Interviewer: The target is a calcium-mediated lectin domain-containing protein from Ophiocordycipitaceae: MPAKVHISANKAIISGASGNFRSATIKANADVLQLVTIRVDETDFRFTGMGEADKIIGSTQLPDSFDKIEVTSEFVDGQKARPSVELRNMGFSSLGAGGKLVIVAENGDDESFDDTIIEFHA

The starting antibody Fv, numbered sequentially along each chain, is: VH: QVQLVQSGAELKKPGSSVKVSCKASGYNFDYLILNWVKQAPGQGLEWIGRILGLNGDTHYNQDFKDKATLTVDKSTNTAYMELSSLRSEDTAVYYCARRLVSGLTDWGQGTLVTVSS VL: DIQMTQSPSTLSASVGDRVTITCKASENVKKKLSWYQQKPGKAPKLLIYGASNLETGVPSRFSGSGSGTDFTLTISSLQPDDFATYYCGQHYKFRWTFGQGTKVEVK

Predicted structure:
Amino acid sequence: MPAKVHISANKAIISGASGNFRSATIKANADVLQLVTIRVDETDFRFTGMGEADKIIGSTQLPDSFDKIEVTSEFVDGQKARPSVELRNMGFSSLGAGGKLVIVAENGDDESFDDTIIEFHA
Amino acid sequence: QVQLVQSGAELKKPGSSVKVSCKASGYNFDYLILNWVKQAPGQGLEWIGRILGLNGDTHYNQDFKDKATLTVDKSTNTAYMELSSLRSEDTAVYYCARRLVSGLTDWGQGTLVTVSS
Amino acid sequence: DIQMTQSPSTLSASVGDRVTITCKASENVKKKLSWYQQKPGKAPKLLIYGASNLETGVPSRFSGSGSGTDFTLTISSLQPDDFATYYCGQHYKFRWTFGQGTKVEVK
Repeated sequence: MPAKVHISANKAIISGASGNFRSATIKANADVLQLVTIRVDETDFRFTGMGEADKIIGSTQLPDSFDKIEVTSEFVDGQKARPSVELRNMGFSSLGAGGKLVIVAENGDDESFDDTIIEFHA
Repeated sequence: QVQLVQSGAELKKPGSSVKVSCKASGYNFDYLILNWVKQAPGQGLEWIGRILGLNGDTHYNQDFKDKATLTVDKSTNTAYMELSSLRSEDTAVYYCARRLVSGLTDWGQGTLVTVSS
Repeated sequence: DIQMTQSPSTLSASVGDRVTITCKASENVKKKLSWYQQKPGKAPKLLIYGASNLETGVPSRFSGSGSGTDFTLTISSLQPDDFATYYCGQHYKFRWTFGQGTKVEVK
């Protein structure tokens, strides 16, 4: 019954997670604007920001019930959003009480894989 | 088509304050990362801080945290830098500059602030 | 803060010369280094970014190299328009610091 994460390019699809997560927190470690879209079924939550030391750029409460979450990660260069080079699933730390799922993104500049951090909390 | 246009030169007395403007044209202001840079006469470049057009979030050089206050007005697409408690060492040209992935790509023309008794 | 040291502070050169300016960082800044040109009374202009990438519209006689702590700006054949002051600037760890500048002047 654990959530399943499928990553393709700058997107992550999370399924089987209804009732497992109550909130999401978005953090940044970049000196350019990071853009995150979290689509919960048909509803989009959008976050924009930048900063250092895991700067929180947004958070949201999740509905009690949903079928899937789609995460899209981008960054701004000029007037346009550009896809992050790669997302990684950093794994689940215990999805029971107190567990979280962490997805990270890389813009391609230093391979730190922390330019954007998306945390889903139980 | 895109440009940053700064307010004109200022002559100020010690102890006063000054507010320099930087109007952004042709940008998506919510995507604007605006940096401020000081250049004292005959000197190099010194970063003051940056502000986001999106929400006014700021990050300052520690050396300027008690000197400069950065703000934005989204209704006029204008950023401001206020320098407080002016002293002679604040005499400089002040630039606003747009941050892109490549660096500080677009610069305003500069604003000379002269502090003299 | 990461200190940026440029060499030389002043350089006398003639049109046609190969000009080399160096910039040393006090810590590893990876490739997060840019080079700027400034003429008197003008704002700085970005030339090179990411240590070695030429900004759009910049002549190909300009080039950059380096990574980590040691960086070089090269002008392969100096032109009259290239007499100016050059700055390196780093933006690793979300703060900008600049070298003190190198003035390239007529010999």

Designer: All structures and outcomes here are computed predictions, so real binding may differ.

Interviewer: The first round is VH I33→T. What happens?

Designer: VH I33, in CDR-H1, rests against target V32, L33 and M50. Threonine is predicted to bind far worse, so the start remains the running best. No reliable pose emerges, but a smaller, polar side chain probably suits this hydrophobic patch poorly.

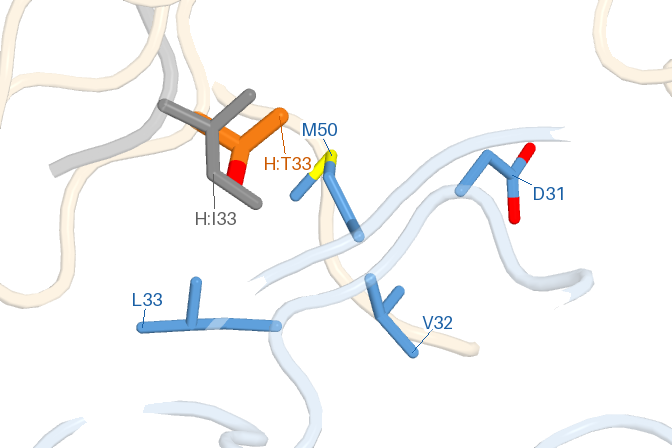
VH I33→T, with the old side chain gray, the new one orange, and target D31, V32, L33 and M50 blue. Dashes in these pictures mark polar contacts in a single prediction; the description keeps to bonds found in a majority of the models.

Interviewer: What about VH D30→S/R50→G?

Designer: VH D30 in CDR-H1 grazes target L33, while VH R50 in CDR-H2 lies against target M50. The pair is computed to be unfavorable and is dropped. Serine makes the same faint contact, and glycine has no stable partner. VH Y31 gains target L33 and VL K30 hydrogen-bonds to the target D110 backbone, but VH I33 loses target L33 and VH N28 loses its backbone hydrogen bond to target Q79. This round alone cannot separate the two replacements.

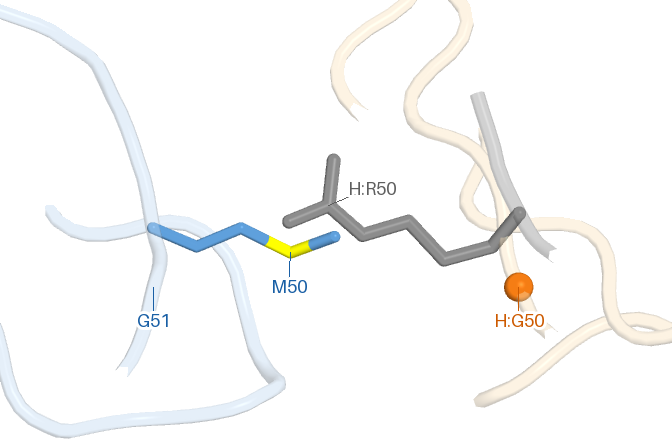
VH R50→G beside target M50 and G51.

Interviewer: How does VL F94→V fare?

Designer: This CDR-L3 ring touches target N29, A30, D31 and E52. Valine is predicted to impair binding, so phenylalanine stays. The new pose is uncertain; perhaps a short, branched side chain cannot reach far enough across this surface.

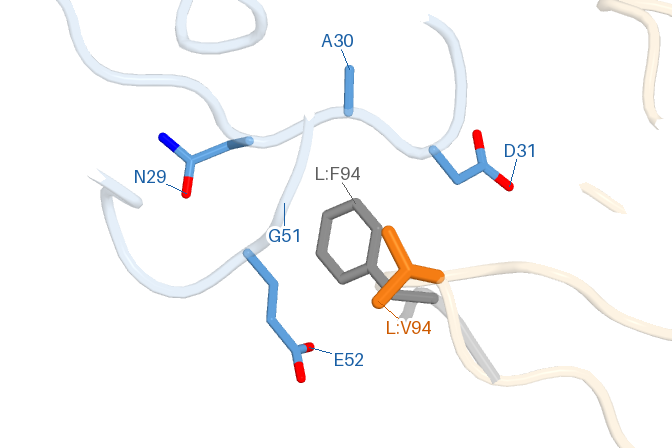
VL F94→V with target N29, A30, D31, G51 and E52.

Interviewer: And VH I33→M?

Designer: The isoleucine again starts out against target V32, L33 and M50. Methionine is predicted to be severely damaging and is rejected. There is no trustworthy pose to inspect, but since methionine is also hydrophobic, the patch seems to need a particular shape too.

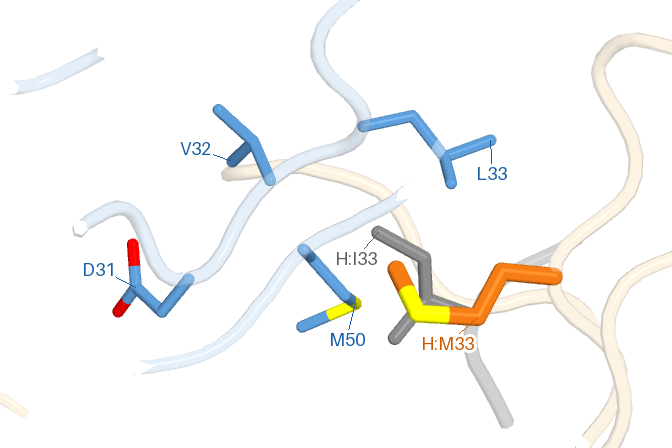
VH I33→M near target D31, V32, L33 and M50.

Interviewer: What does VH R50→G do alone?

Designer: It removes the arginine lying against target M50. The design is predicted to bind worse, and arginine stays. Its contacts cannot be placed with confidence, but the penalty evidently does not require VH D30→S. Glycine may leave a gap or loosen CDR-H2.

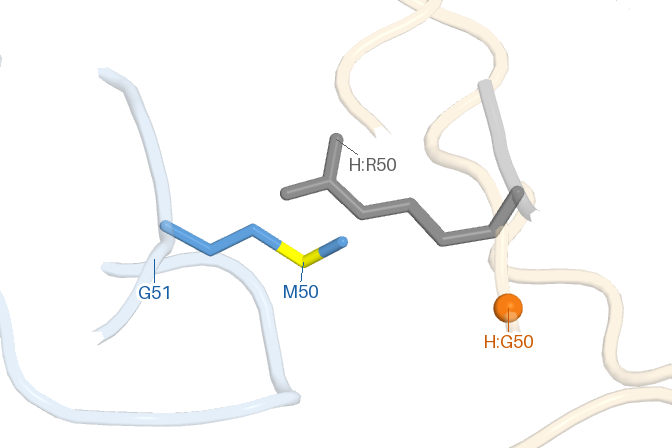
VH R50→G with target M50 and G51.

Interviewer: What comes of VH Y31→W?

Designer: The CDR-H1 tyrosine sits against target V76 and Q79. Tryptophan is predicted to improve binding, and this becomes the running best. It keeps both contacts and adds target L33 and K80, suggesting that the larger ring covers more of the available surface.

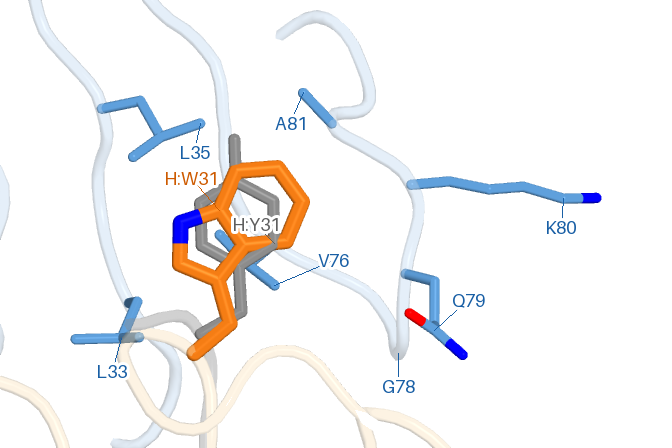
VH Y31→W among target L33, L35, V76, Q79, K80 and A81.

Interviewer: And VL K31→N?

Designer: That CDR-L1 lysine has no lasting contact with the target. Predicted binding is about the same, so the running best stands. Asparagine finds no partner either, which probably explains the indifference.

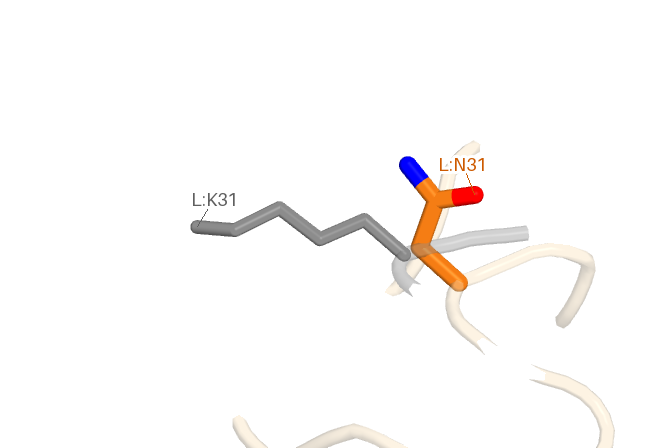
VL K31→N, with no target residue close enough to draw.

Interviewer: What happens with VH R99→K?

Designer: VH R99, in CDR-H3, forms a salt bridge with target D31. The replacement is computed to be favorable and joins VH W31 in the running best. Lysine keeps the bridge and adds a hydrogen bond to the same residue's backbone, while VH V101 picks up packing against target V32, as seen in the starting design. The smaller charged tip may fit this target loop more closely.

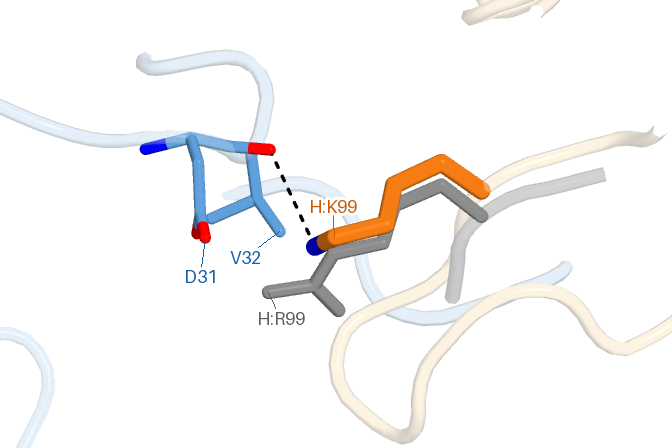
VH R99→K beside target D31 and V32.

Interviewer: How about VL N53→S?

Designer: This CDR-L2 asparagine does not steadily engage the target. Serine is predicted to be tolerated, with no clear gain, and is not carried forward. It too lacks a partner, so the position likely contributes little.

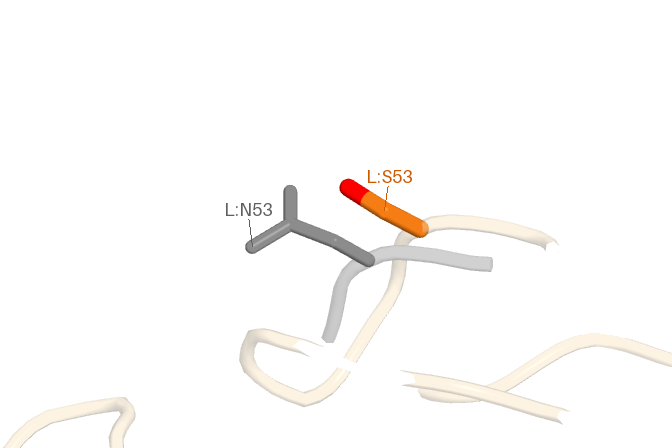
VL N53→S, with no target residue within drawing range.

Interviewer: And VH D30→M?

Designer: The aspartate only brushes target L33. Computed binding is essentially unchanged, and the running best stays. Methionine brushes it just as lightly, apparently burying too little surface to matter.

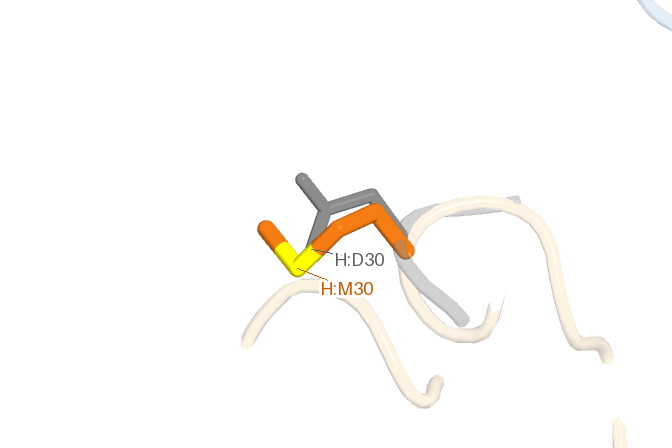
VH D30→M, with no target residue near enough to show.

Interviewer: What about VH L100→D/VL F94→E?

Designer: VH L100 in CDR-H3 leans on target G78, and VL F94 now contacts target N29, A30, D31, G51 and E52. Together the replacements are predicted to be advantageous, and both enter the running best.

VH D100 hydrogen-bonds to the target G78 backbone, although it sits near the like charge of target D77. VL E94 trades the ring's contacts for packing against target M50, which VH R50 gives up. The new bond and packing may outweigh the repulsion and lost contacts, but neither replacement can be credited alone.

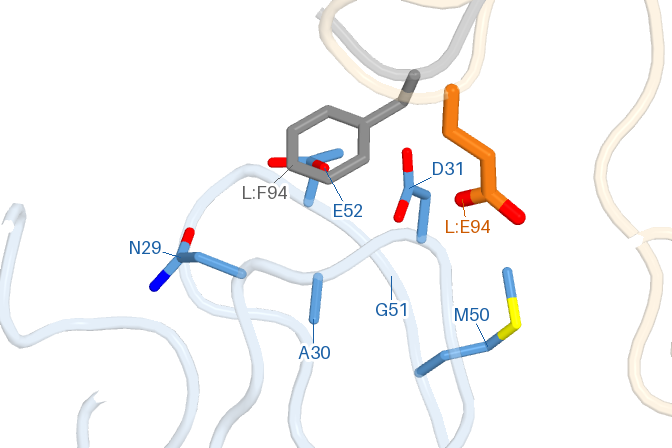
VL F94→E with target N29, A30, D31, M50, G51 and E52.

Interviewer: How does VH Y27→R turn out?

Designer: This CDR-H1 tyrosine lies against target G78 and Q79 and hydrogen-bonds to that glycine's backbone. With arginine, the design is predicted to bind worse, so tyrosine stays. Arginine only skims target Q79, and VH G26 loses its backbone hydrogen bond to that residue, though VH W31 gains target L35. The tyrosine probably helps seat CDR-H1 against this target loop.

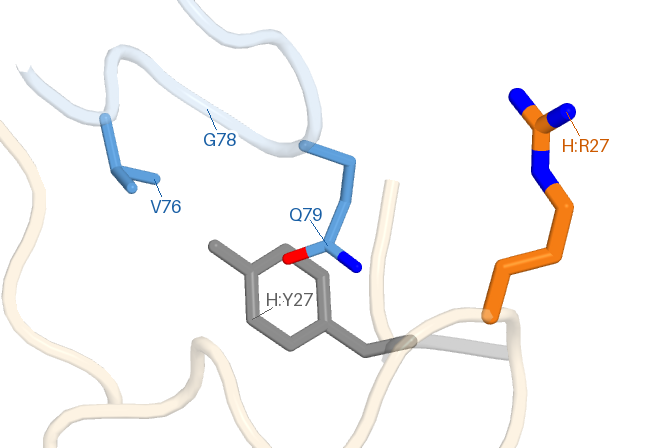
VH Y27→R near target V76, G78 and Q79.

Interviewer: And VL K30→R?

Designer: In the running best, this CDR-L1 lysine has no consistent target partner. The replacement is computed to be neutral and is left out. Arginine keeps the charge and also finds nothing to hold, so presumably little changes.

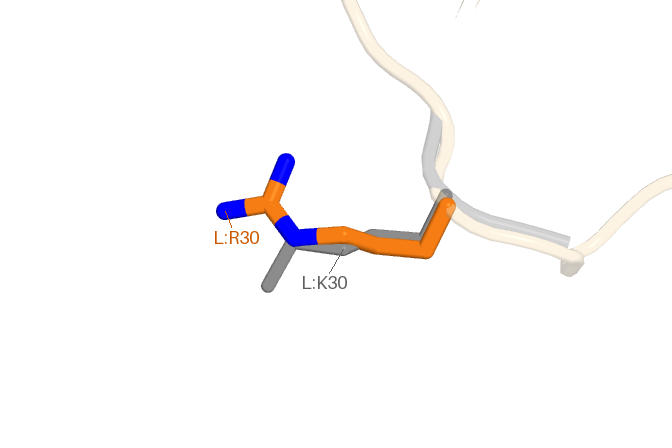
VL K30→R, with no target residue close enough to appear.

Interviewer: What does VH I33→L/VL K93→A do?

Designer: VH I33 covers target V32, L33 and M50, and VL K93 in CDR-L3 rests on target E52. The pair is predicted to impair binding and is discarded. Leucine retains only target M50 and alanine hardly reaches target E52, while VH W31 gains target L35. Either loss could be responsible, though leucine's reduced coverage fits the idea that isoleucine's shape matters.

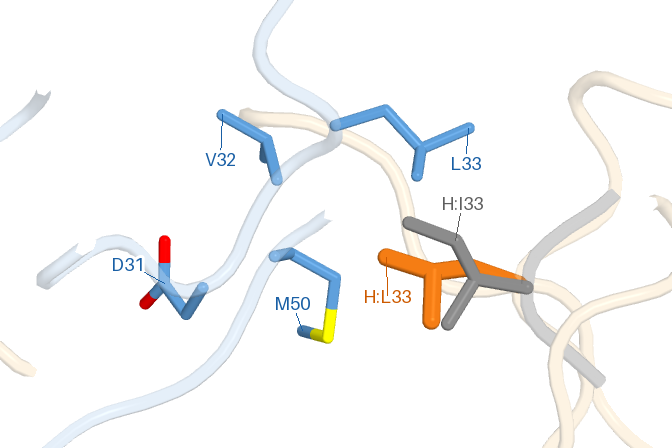
VH I33→L with target D31, V32, L33 and M50.

Interviewer: And VH D100→P?

Designer: The aspartate bonds to the target G78 backbone, close to target D77. Proline is computed to be unfavorable, so aspartate stays. Proline makes only glancing contact with target V32 and G78. It removes the charge repulsion, but it also loses the hydrogen bond and may constrain CDR-H3.

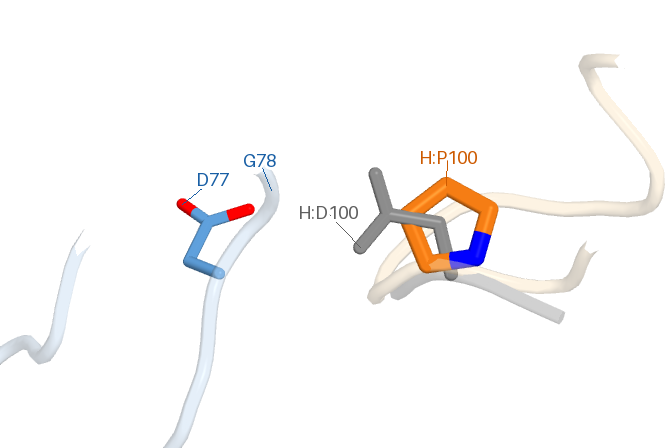
VH D100→P beside target D77 and G78.

Interviewer: Which design is best overall?

Designer: The one carrying VH Y31→W/R99→K/L100→D and VL F94→E. It is predicted to bind far better than the start, with a confidently modelled interface. Its sequence is: VH: QVQLVQSGAELKKPGSSVKVSCKASGYNFDWLILNWVKQAPGQGLEWIGRILGLNGDTHYNQDFKDKATLTVDKSTNTAYMELSSLRSEDTAVYYCARKDVSGLTDWGQGTLVTVSS VL: DIQMTQSPSTLSASVGDRVTITCKASENVKKKLSWYQQKPGKAPKLLIYGASNLETGVPSRFSGSGSGTDFTLTISSLQPDDFATYYCGQHYKERWTFGQGTKVEVK

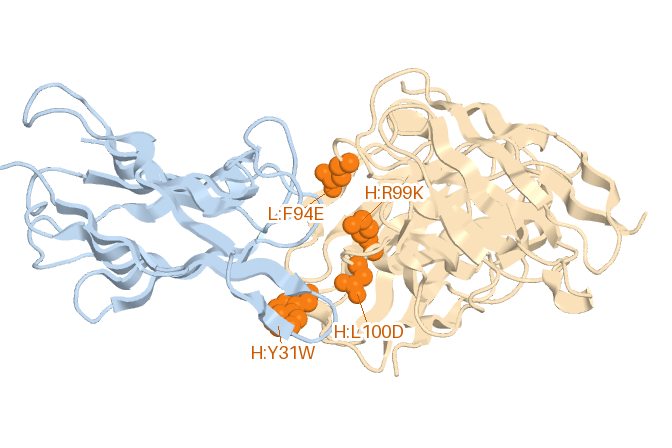
The whole final complex, with the target pale blue, the binder pale orange and the side chains that differ from the start as orange spheres.

Interviewer: What does this target want from a binder?

Designer: The predictions favor isoleucine at VH 33 on the hydrophobic patch of target V32, L33 and M50, with VH L52 packing alongside. They also favor aromatic rings in CDR-H1: tyrosine at VH 27 against target G78 and Q79, and tryptophan at VH 31 across target L33, V76 and Q79 through A81.

Target D31 draws positive charges and hydrogen bonds, with lysine preferred over arginine at VH 99 and support from VL K32 and VL H91. Salt bridges also link VL K32 to target D109 and VH D57 to target K55, though no round tests them. Aspartate at VH 100 and glutamate at VL 94 are favored as a pair, reaching the target G78 backbone and target M50.

The predictions argue against threonine or methionine at VH 33 most strongly, and also against glycine at VH 50, arginine at VH 27, proline at VH 100, valine at VL 94 and the combination VH I33→L/VL K93→A. Replacements with little or no target contact, at VH 30 and VL 30, 31 and 53, offer no predicted gain.